# Fitting a minibinder to a BrnT family toxin

An exposed β-strand edge needs backbone hydrogen bonds, the nonpolar sheet beside it needs cover, and the charged rim needs polar partners. This site on a bacterial BrnT family toxin asks for all three at once from a 66-residue minibinder.

Target: MFEWDENKRLSNLEKHNLDFVDSRLLFDGKPAITVTSAVSSETRYLTTAEISGKFYSVVWTWRGDVRRIISFRRARDEEERA

Starting binder: QGSLTVKFPLPANATEEEKKKVYEEVIDKIEKFLKSSLLPKEWRESFLEALKDEVKDFIDSLTVYQ

Folding the sequences together gives this model.
């Protein structure tokens, strides 16, 4: 129920050290915040949730009944940046 | 204590002023949702701070020059 561009998965893994395969953990029913535009073009979603004490974000879209993962990264707060 | 989905109207040619207004509205809705939860205050504040940058980047990514 998930798909992605393989080159994007490898690029994201190199850049962020996060594998798109693991983004599925953000959709396992635990608390999450999802943000999306109501505009009629390609609808994208941003989902942010906590995994093991850290916050993560995934950008994704629907392709039929399948979630297409576009990016997966840490969602760092102010303290982590400092 | 569940999940929240926030849907906002933003045209592809939105100005910086329109993006700022949408951003503020989205963040306000998230903050109110988190405040109504029973989650620890420190955790809610950390989550909200992480979301602020993510939502800003997301809104910026949705617009293109017309």
């Amino acid at each position: 129920m998930f798909e992605w561009d393989e080159n994007k998965r490898l690029s994201n893994l190199e850049k962020h050290n996060l594998d798109f395969v693991d983004s599925r953990l953000l959709f396992d029913g635990k608390p999450a915040i999802t943000v999306t535009s109501a505009v009629s073009s390609e609808t994208r979603y941003l989902t942010t949730a906590e995994i093991s004490g850290k916050f993560y974000s995934v950008v994704w879209t629907w392709r039929g009944d399948v979630r297409r993962i576009i990016s997966f990264r840490r969602a760092r707060d102010e303290e982590e940046r400092a | 204590q569940g999940s929240l989905t926030v849907k906002f109207p933003l045209p592809a040619n939105a100005t910086e002023e329109e993006k700022k207004k949408v951003y503020e509205e989205v963040i306000d809705k998230i903050e109110k949702f988190l405040k109504s939860s029973l989650l620890p205050k420190e955790w809610r504040e950390s989550f909200l701070e992480a979301l602020k940058d993510e939502v800003k980047d997301f809104i910026d990514s949705l617009t293109v020059y017309q």

The binder's first strand pairs with target residues Ala32 to Ala38. Its first helix covers target Ile33 and Val35, while its second crosses the sheet and reaches target Arg73 and Arg81. All structures and binding outcomes here are computed predictions, untested by experiment.

## Glu54Arg

Binder Glu54, in the second helix, hydrogen-bonds to target Ser57 and forms a salt bridge with Arg73. With its charge reversed, the variant is expected to bind about as well, and the starting design stays.

Arg54 lies near the like charge of target Arg73, and neighboring salt bridges disappear. New packing on target Leu46 and a hydrogen bond to the Ala75 backbone may compensate.

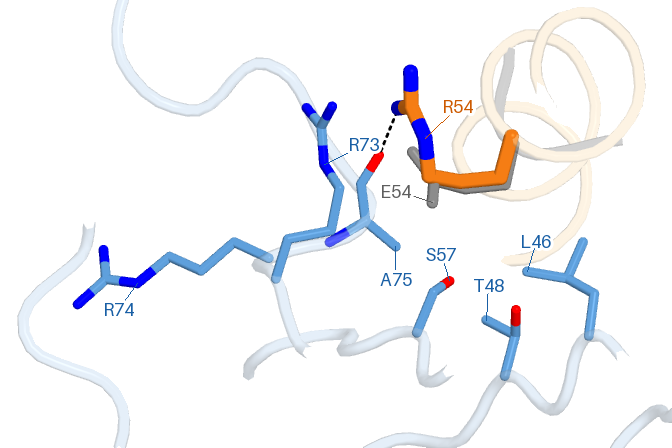
Glu54Arg near target Leu46, Ser57, Arg73 and Ala75, with the old side chain gray, the new one orange and target residues blue. Here and below, any dashes link polar atoms that lie close in one sampled model; the text follows the consensus of the predictions, so the two can differ.

## Leu10Val/Phe47Arg/Leu51Glu

Binder Phe47 and Leu51 cover target Ile33 and Thr48, while loop residue Leu10 grazes target Ser37 and Val39. Predicted binding is essentially unchanged, and the edits are set aside.

Both new charged side chains hydrogen-bond to target Thr48, and Arg47 still rests against target Ile33 and Phe55. Arginine's hydrocarbon stem may partly replace the ring.

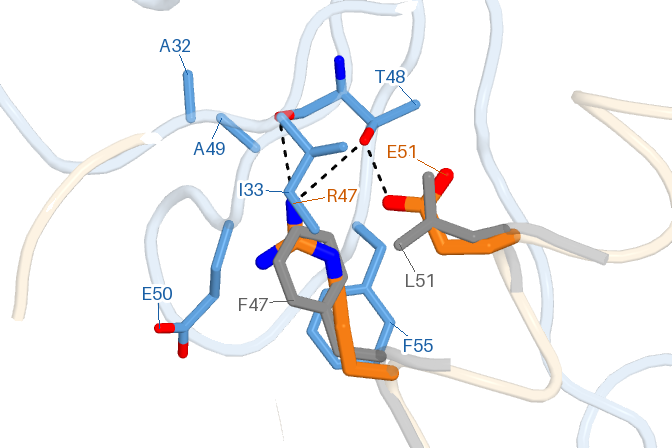
Phe47Arg and Leu51Glu beside target Ile33, Thr48 and Phe55.

## Leu4Met/Leu10Ile/Glu54Gly

Binder strand residue Leu4 lies against target Ile33; it changes along with peripheral Leu10 and salt-bridging Glu54. This variant is expected to be a weaker binder.

Met4 and Ile10 preserve the earlier contacts, but Gly54 only brushes target Leu46. Lost contacts and glycine's poor helix propensity are plausible causes, though neither is isolated.

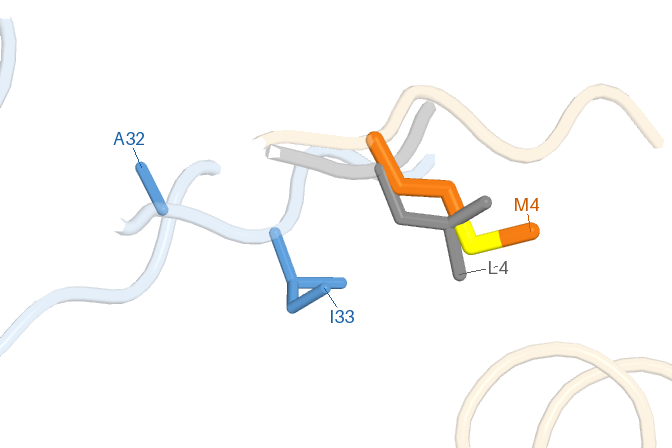
Leu4Met beside target Ala32 and Ile33.

## Phe8Lys

Phe8, on the binder's strand, lies along target Val35, Thr36 and Ser37. Lysine here is expected to give a weaker binder.

The packing vanishes, as does the backbone pairing with target Ala38, although a hydrogen bond to Ser37 appears. The ring probably helps seat this end of the strand.

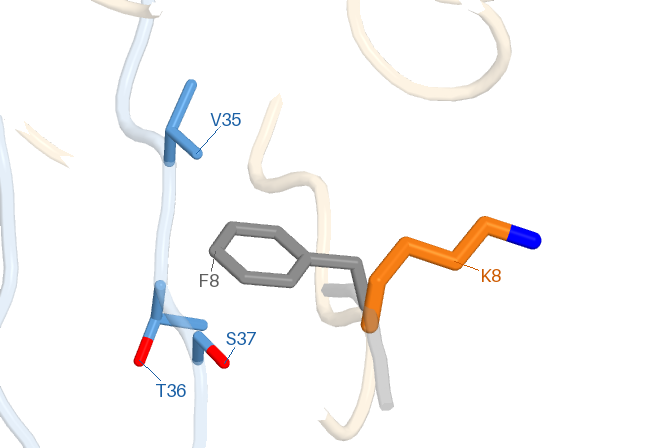
Phe8Lys beside target Val35, Thr36 and Ser37.

## Leu51Met/Asp53Gly/Glu54His

In the binder's second helix, Leu51 meets target Ile33 and Thr48, while Asp53 and Glu54 pair with target Arg81 and Arg73. The prediction is a weaker binder.

Met51 packs as leucine does, and His54 keeps the hydrogen bond to target Ser57. Both salt bridges are gone, however, which may account for the decline.

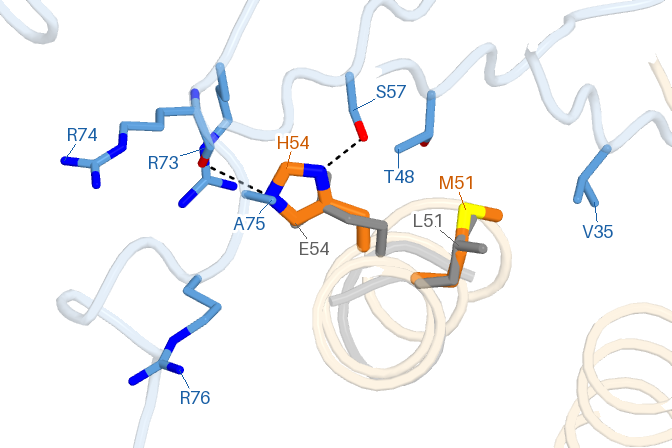
Glu54His and Leu51Met among target Thr48, Ser57, Arg73 and Ala75.

## Thr5Gln/Leu10Ile/Glu54Phe

Binder Thr5 rests on target Thr34, Leu10 skims target Val39, and Glu54 engages target Ser57 and Arg73. Together, the replacements are expected to make a weaker binder.

Phe54 touches a broad patch, including target Leu46, Thr48 and Tyr56, but loses glutamate's polar bonds, while Gln5 loosens from target Thr34. The added packing apparently fails to offset the losses.

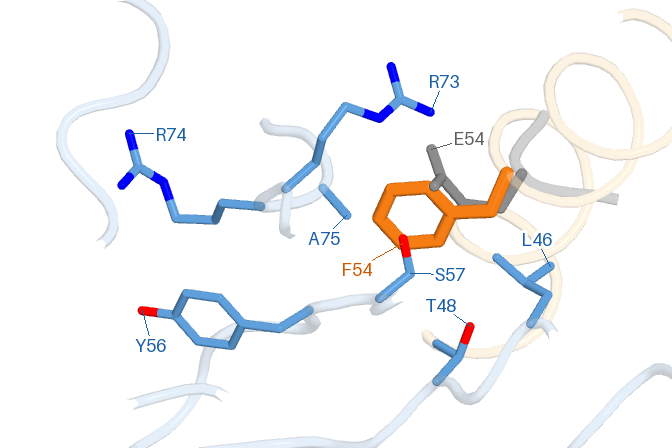
Glu54Phe among target Leu46, Tyr56, Ser57 and Arg73.

## Ser3Gln/Pro9Ser/Phe47Tyr

Binder Ser3 hydrogen-bonds to the backbone of target Ala32, Pro9 grazes target Ala38, and Phe47 sits among target Ile33, Thr48, Ala49 and Phe55. The variant is expected to be a stronger binder and becomes the best design so far.

Tyr47 keeps the ring's packing and adds hydrogen bonds to the target backbone at Ile33 and Thr48. Gln3 reaches the backbone of target Lys30, and binder Gly2 pairs with target Ala32. These bonds may help, but no single edit can take the credit.

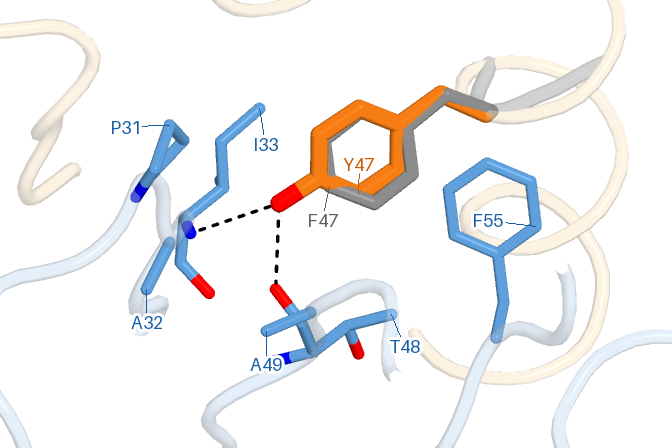
Phe47Tyr among target Ile33, Thr48, Ala49 and Phe55.

## Glu49Ser

Glu49, in the binder's second helix, has only glancing contact with target Arg76. Serine is expected to yield a stronger binder, and this edit is carried forward too.

Ser49 fits against target Asp77 and hydrogen-bonds to the Glu78 backbone. Binder Ser46 also bonds to target Asp77, and binder Asp53 recovers the salt bridge with target Arg81 lost in the previous step. A small, neutral side chain probably lets this acidic stretch approach.

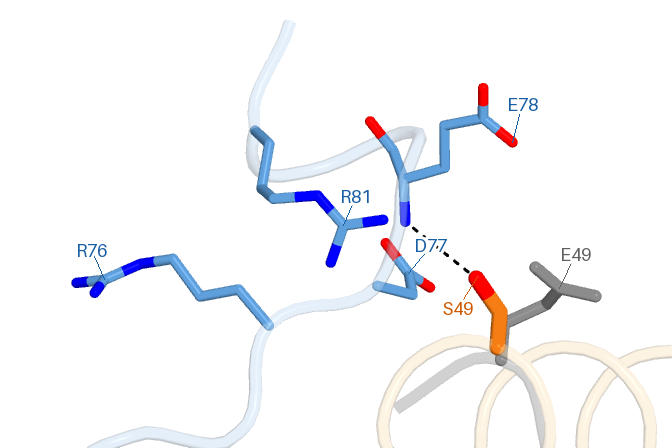
Glu49Ser near target Arg76, Asp77, Glu78 and Arg81.

## Gln1Lys/Leu34Ile/Leu62Glu

Binder Gln1 brushes target Pro31, while Leu34 and Leu62 lean on target Ile33 and Arg44, respectively. Against the best design so far, a weaker binder is expected.

Ile34 retains its contact, Lys1 has no lasting partner, and Glu62 forms no salt bridge with target Arg44. Losing the Leu62 packing may be the cost; opposite charges do not automatically pair.

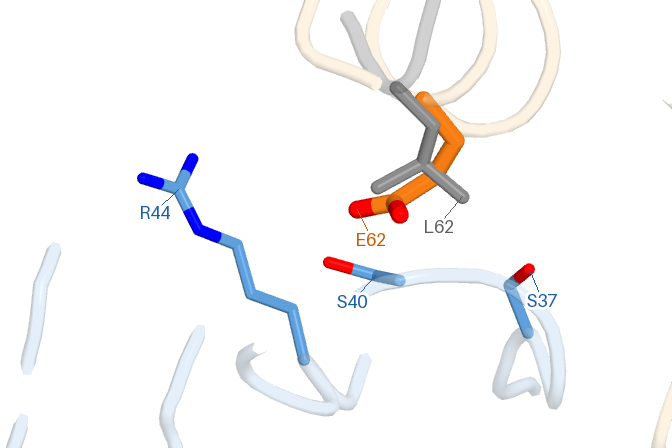
Leu62Glu near target Ser37, Ser40 and Arg44.

## Asp53Val

Binder Asp53 forms a salt bridge with target Arg81. The valine variant is expected to be a weaker binder.

Val53 touches target Asp77, Glu78 and Arg81, but the bridge is lost, along with the hydrogen bonds from binder Ser46 and Ser49. Aspartate seems to support the whole polar network.

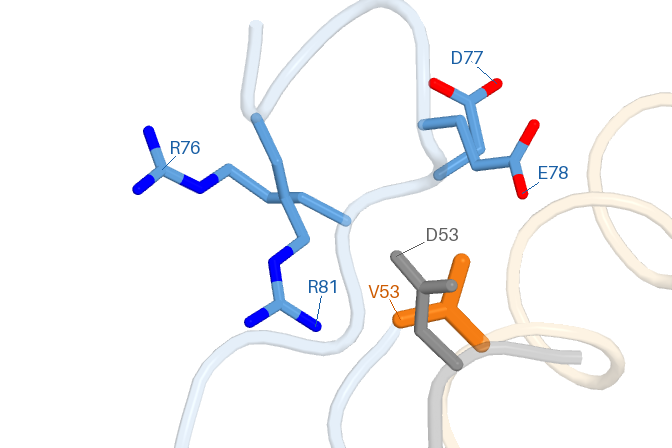
Asp53Val near target Asp77, Glu78 and Arg81.

## Tyr47Phe

Binder Tyr47 hydrogen-bonds to the target backbone at Ile33 and Thr48. Removing its hydroxyl leaves predicted binding about level, and tyrosine stays.

Phe47 occupies the same patch without those bonds, suggesting that the hydroxyl adds little in this design.

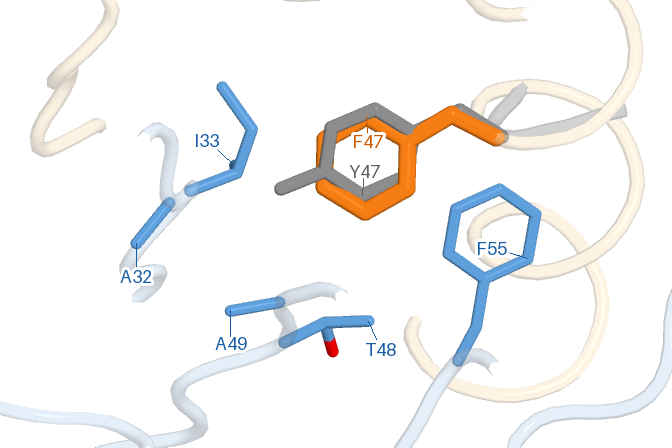
Tyr47Phe among target Ile33, Thr48 and Phe55.

## Gly2Asn

Near the binder's N-terminus, Gly2 now only skims target Pro31 and Ala32. Asparagine is expected to give a comparable binder and is not adopted.

Asn2 rests on target Pro31 and pairs with the Ala32 backbone. Ordering a flexible end may cost as much as these contacts return.

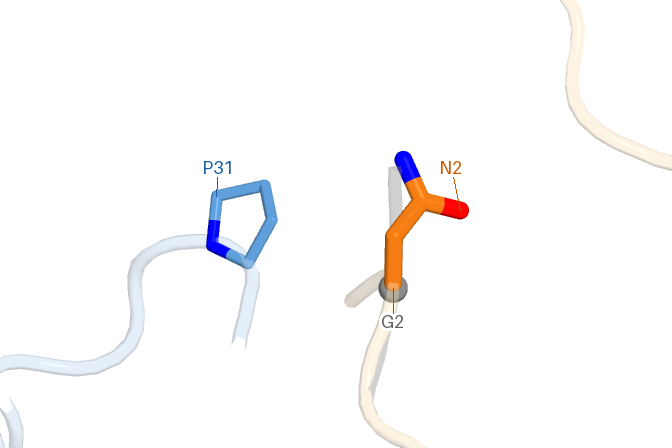
Gly2Asn beside target Pro31.

## Leu34Phe/Asp57Glu/Phe58His

Binder Leu34 touches target Ile33, Asp57 pairs with target Arg73, and Phe58 nestles among target Val35, Arg44, Tyr45, Leu46 and Val59. This variant is expected to be a much weaker binder.

Glu57 keeps the salt bridge, but His58 holds only target Arg44 and Leu46, and binder Phe34 and Tyr47 no longer pack against target Ile33. Disturbing both nonpolar patches likely explains the large drop, though the edits' shares are unknown.

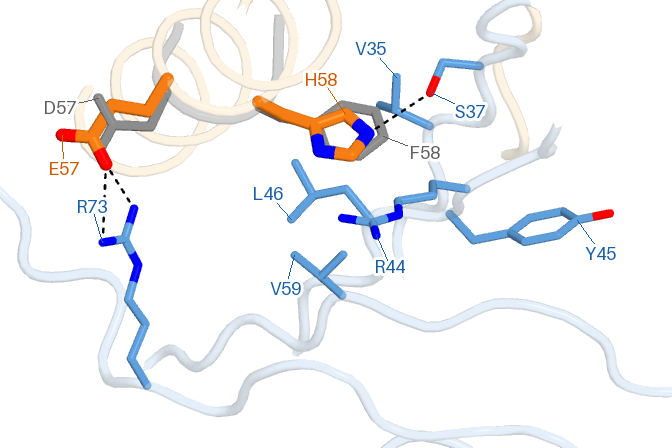
Phe58His and Asp57Glu among target Val35, Arg44, Leu46, Val59 and Arg73.

## Gly2Phe/Leu10Phe/Glu54Arg

Binder Gly2 and Leu10 graze opposite ends of the target's edge strand, while Glu54 bonds to target Ser57 and Arg73. The combination is expected to be a weaker binder.

Phe2 settles on target Pro31 and Ile33, while binder Phe33 loses its contact there. Arg54 again faces target Arg73, now without the backbone bond to Ala75. Uncompensated repulsion may contribute, but so may either new ring.

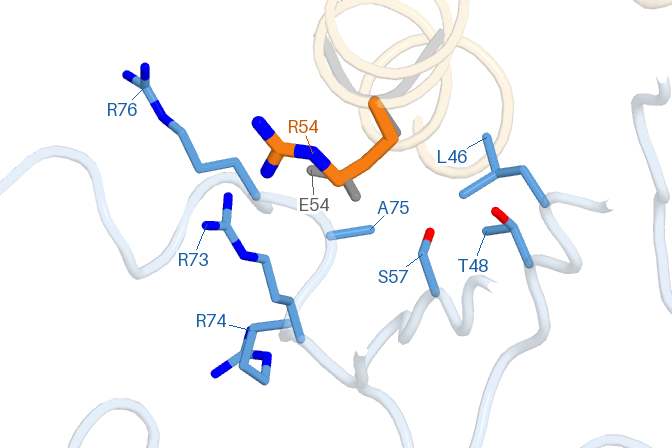
Glu54Arg near target Ser57, Arg73 and Ala75.

## Trp43Phe

Trp43, in the binder's second helix, covers target Glu50 and Phe55 and hydrogen-bonds to that glutamate. Similar binding is predicted with phenylalanine, so tryptophan remains.

The smaller ring keeps the packing, which suggests that the hydrogen bond is dispensable.

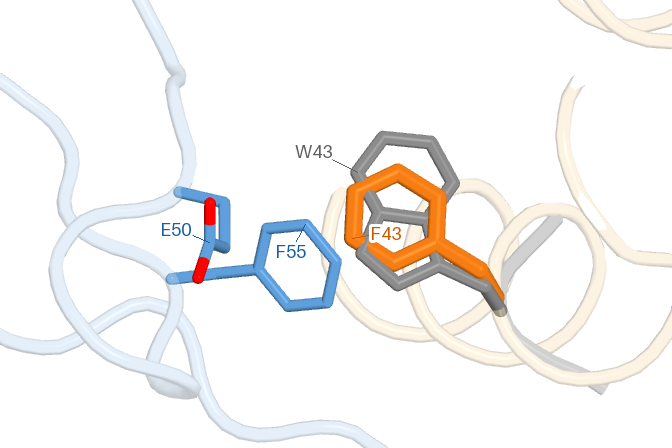
Trp43Phe beside target Glu50 and Phe55.

## Val64Gly

Val64, in the binder's tail, has no persistent target contact. No appreciable change in binding is expected, and valine stays.

Glycine is equally detached, consistent with a position outside the interface.

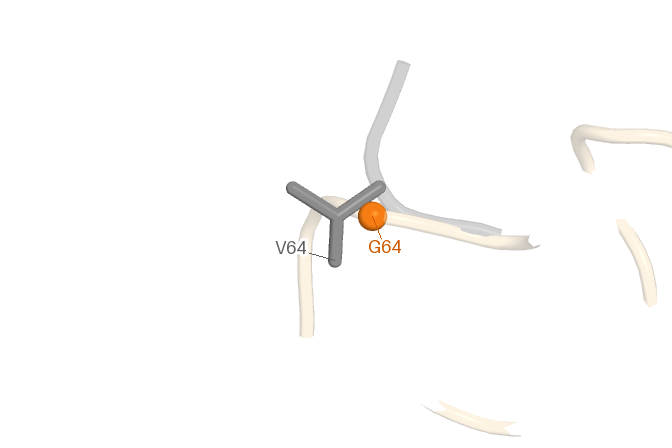
Val64Gly, with no target residue near enough to draw.

## Lys7Gly

Binder strand residue Lys7 lies against target Thr36. The glycine variant is expected to bind much the same and is not kept.

Gly7 makes only faint contact, but the flanking backbone pairing survives and probably matters more.

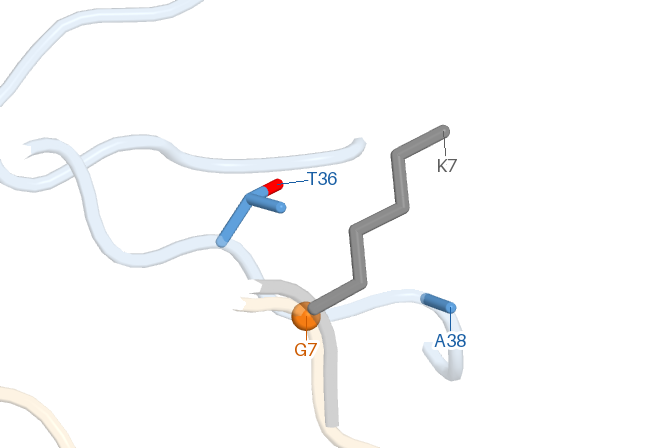
Lys7Gly near target Thr36 and Ala38.

## Gln3Arg/Phe33Ser/Tyr47Phe

Binder Gln3 bonds to the backbone of target Lys30, while binder Phe33 and Tyr47 both cover target Ile33. These edits are expected to produce a weaker binder.

Arg3 adds a bond to the backbone of target Leu26, but binder Ser33 leaves the interface. Because Tyr47Phe alone is neutral, losing the Phe33 ring is a likely cause, although Arg3 cannot be excluded.

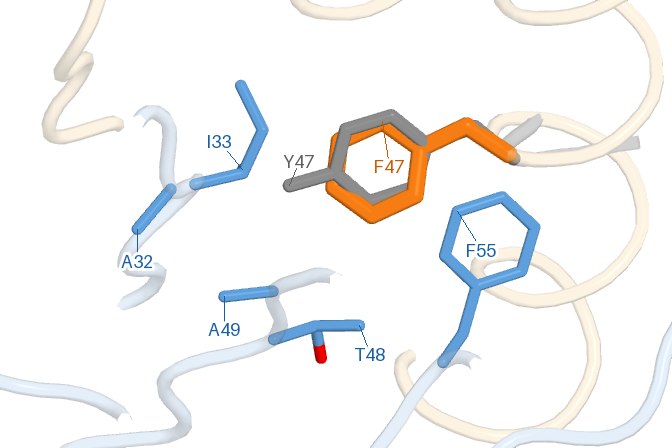
Tyr47Phe beside target Ile33, Thr48, Ala49 and Phe55.

## What this target wants from a binder

The best design overall is Ser3Gln/Pro9Ser/Phe47Tyr/Glu49Ser, which is expected to be a stronger binder than the start.

Final binder: QGQLTVKFSLPANATEEEKKKVYEEVIDKIEKFLKSSLLPKEWRESYLSALKDEVKDFIDSLTVYQ

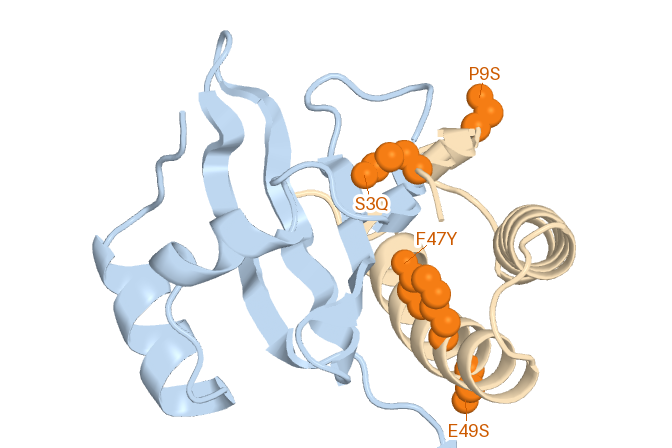
The final complex, with the target pale blue, the binder pale orange and the side chains changed by Ser3Gln/Pro9Ser/Phe47Tyr/Glu49Ser as orange spheres.

The predictions favor a binder strand paired to the target's edge through positions 4, 6 and 8, with phenylalanine over lysine at 8. They also favor nonpolar cover for target Ile33, Val35 and Leu46, apparently from binder Phe33, Leu34 and Phe58, although that evidence comes from combined edits. At binder positions 43 and 47, a plain phenyl ring serves about as well as a hydrogen-bonding one.

At the charged rim, the predictions favor small, neutral serine at binder position 49 and aspartate at 53, facing target Asp77, Glu78 and Arg81. Glutamate is a reasonable choice at 54: arginine alone is tolerated, but every combination that replaces it fares worse. The models disfavor glutamate at 49, valine at 53 and combinations that put polar residues at 33, 58 or 62. Extra contacts alone do not reliably improve predicted binding.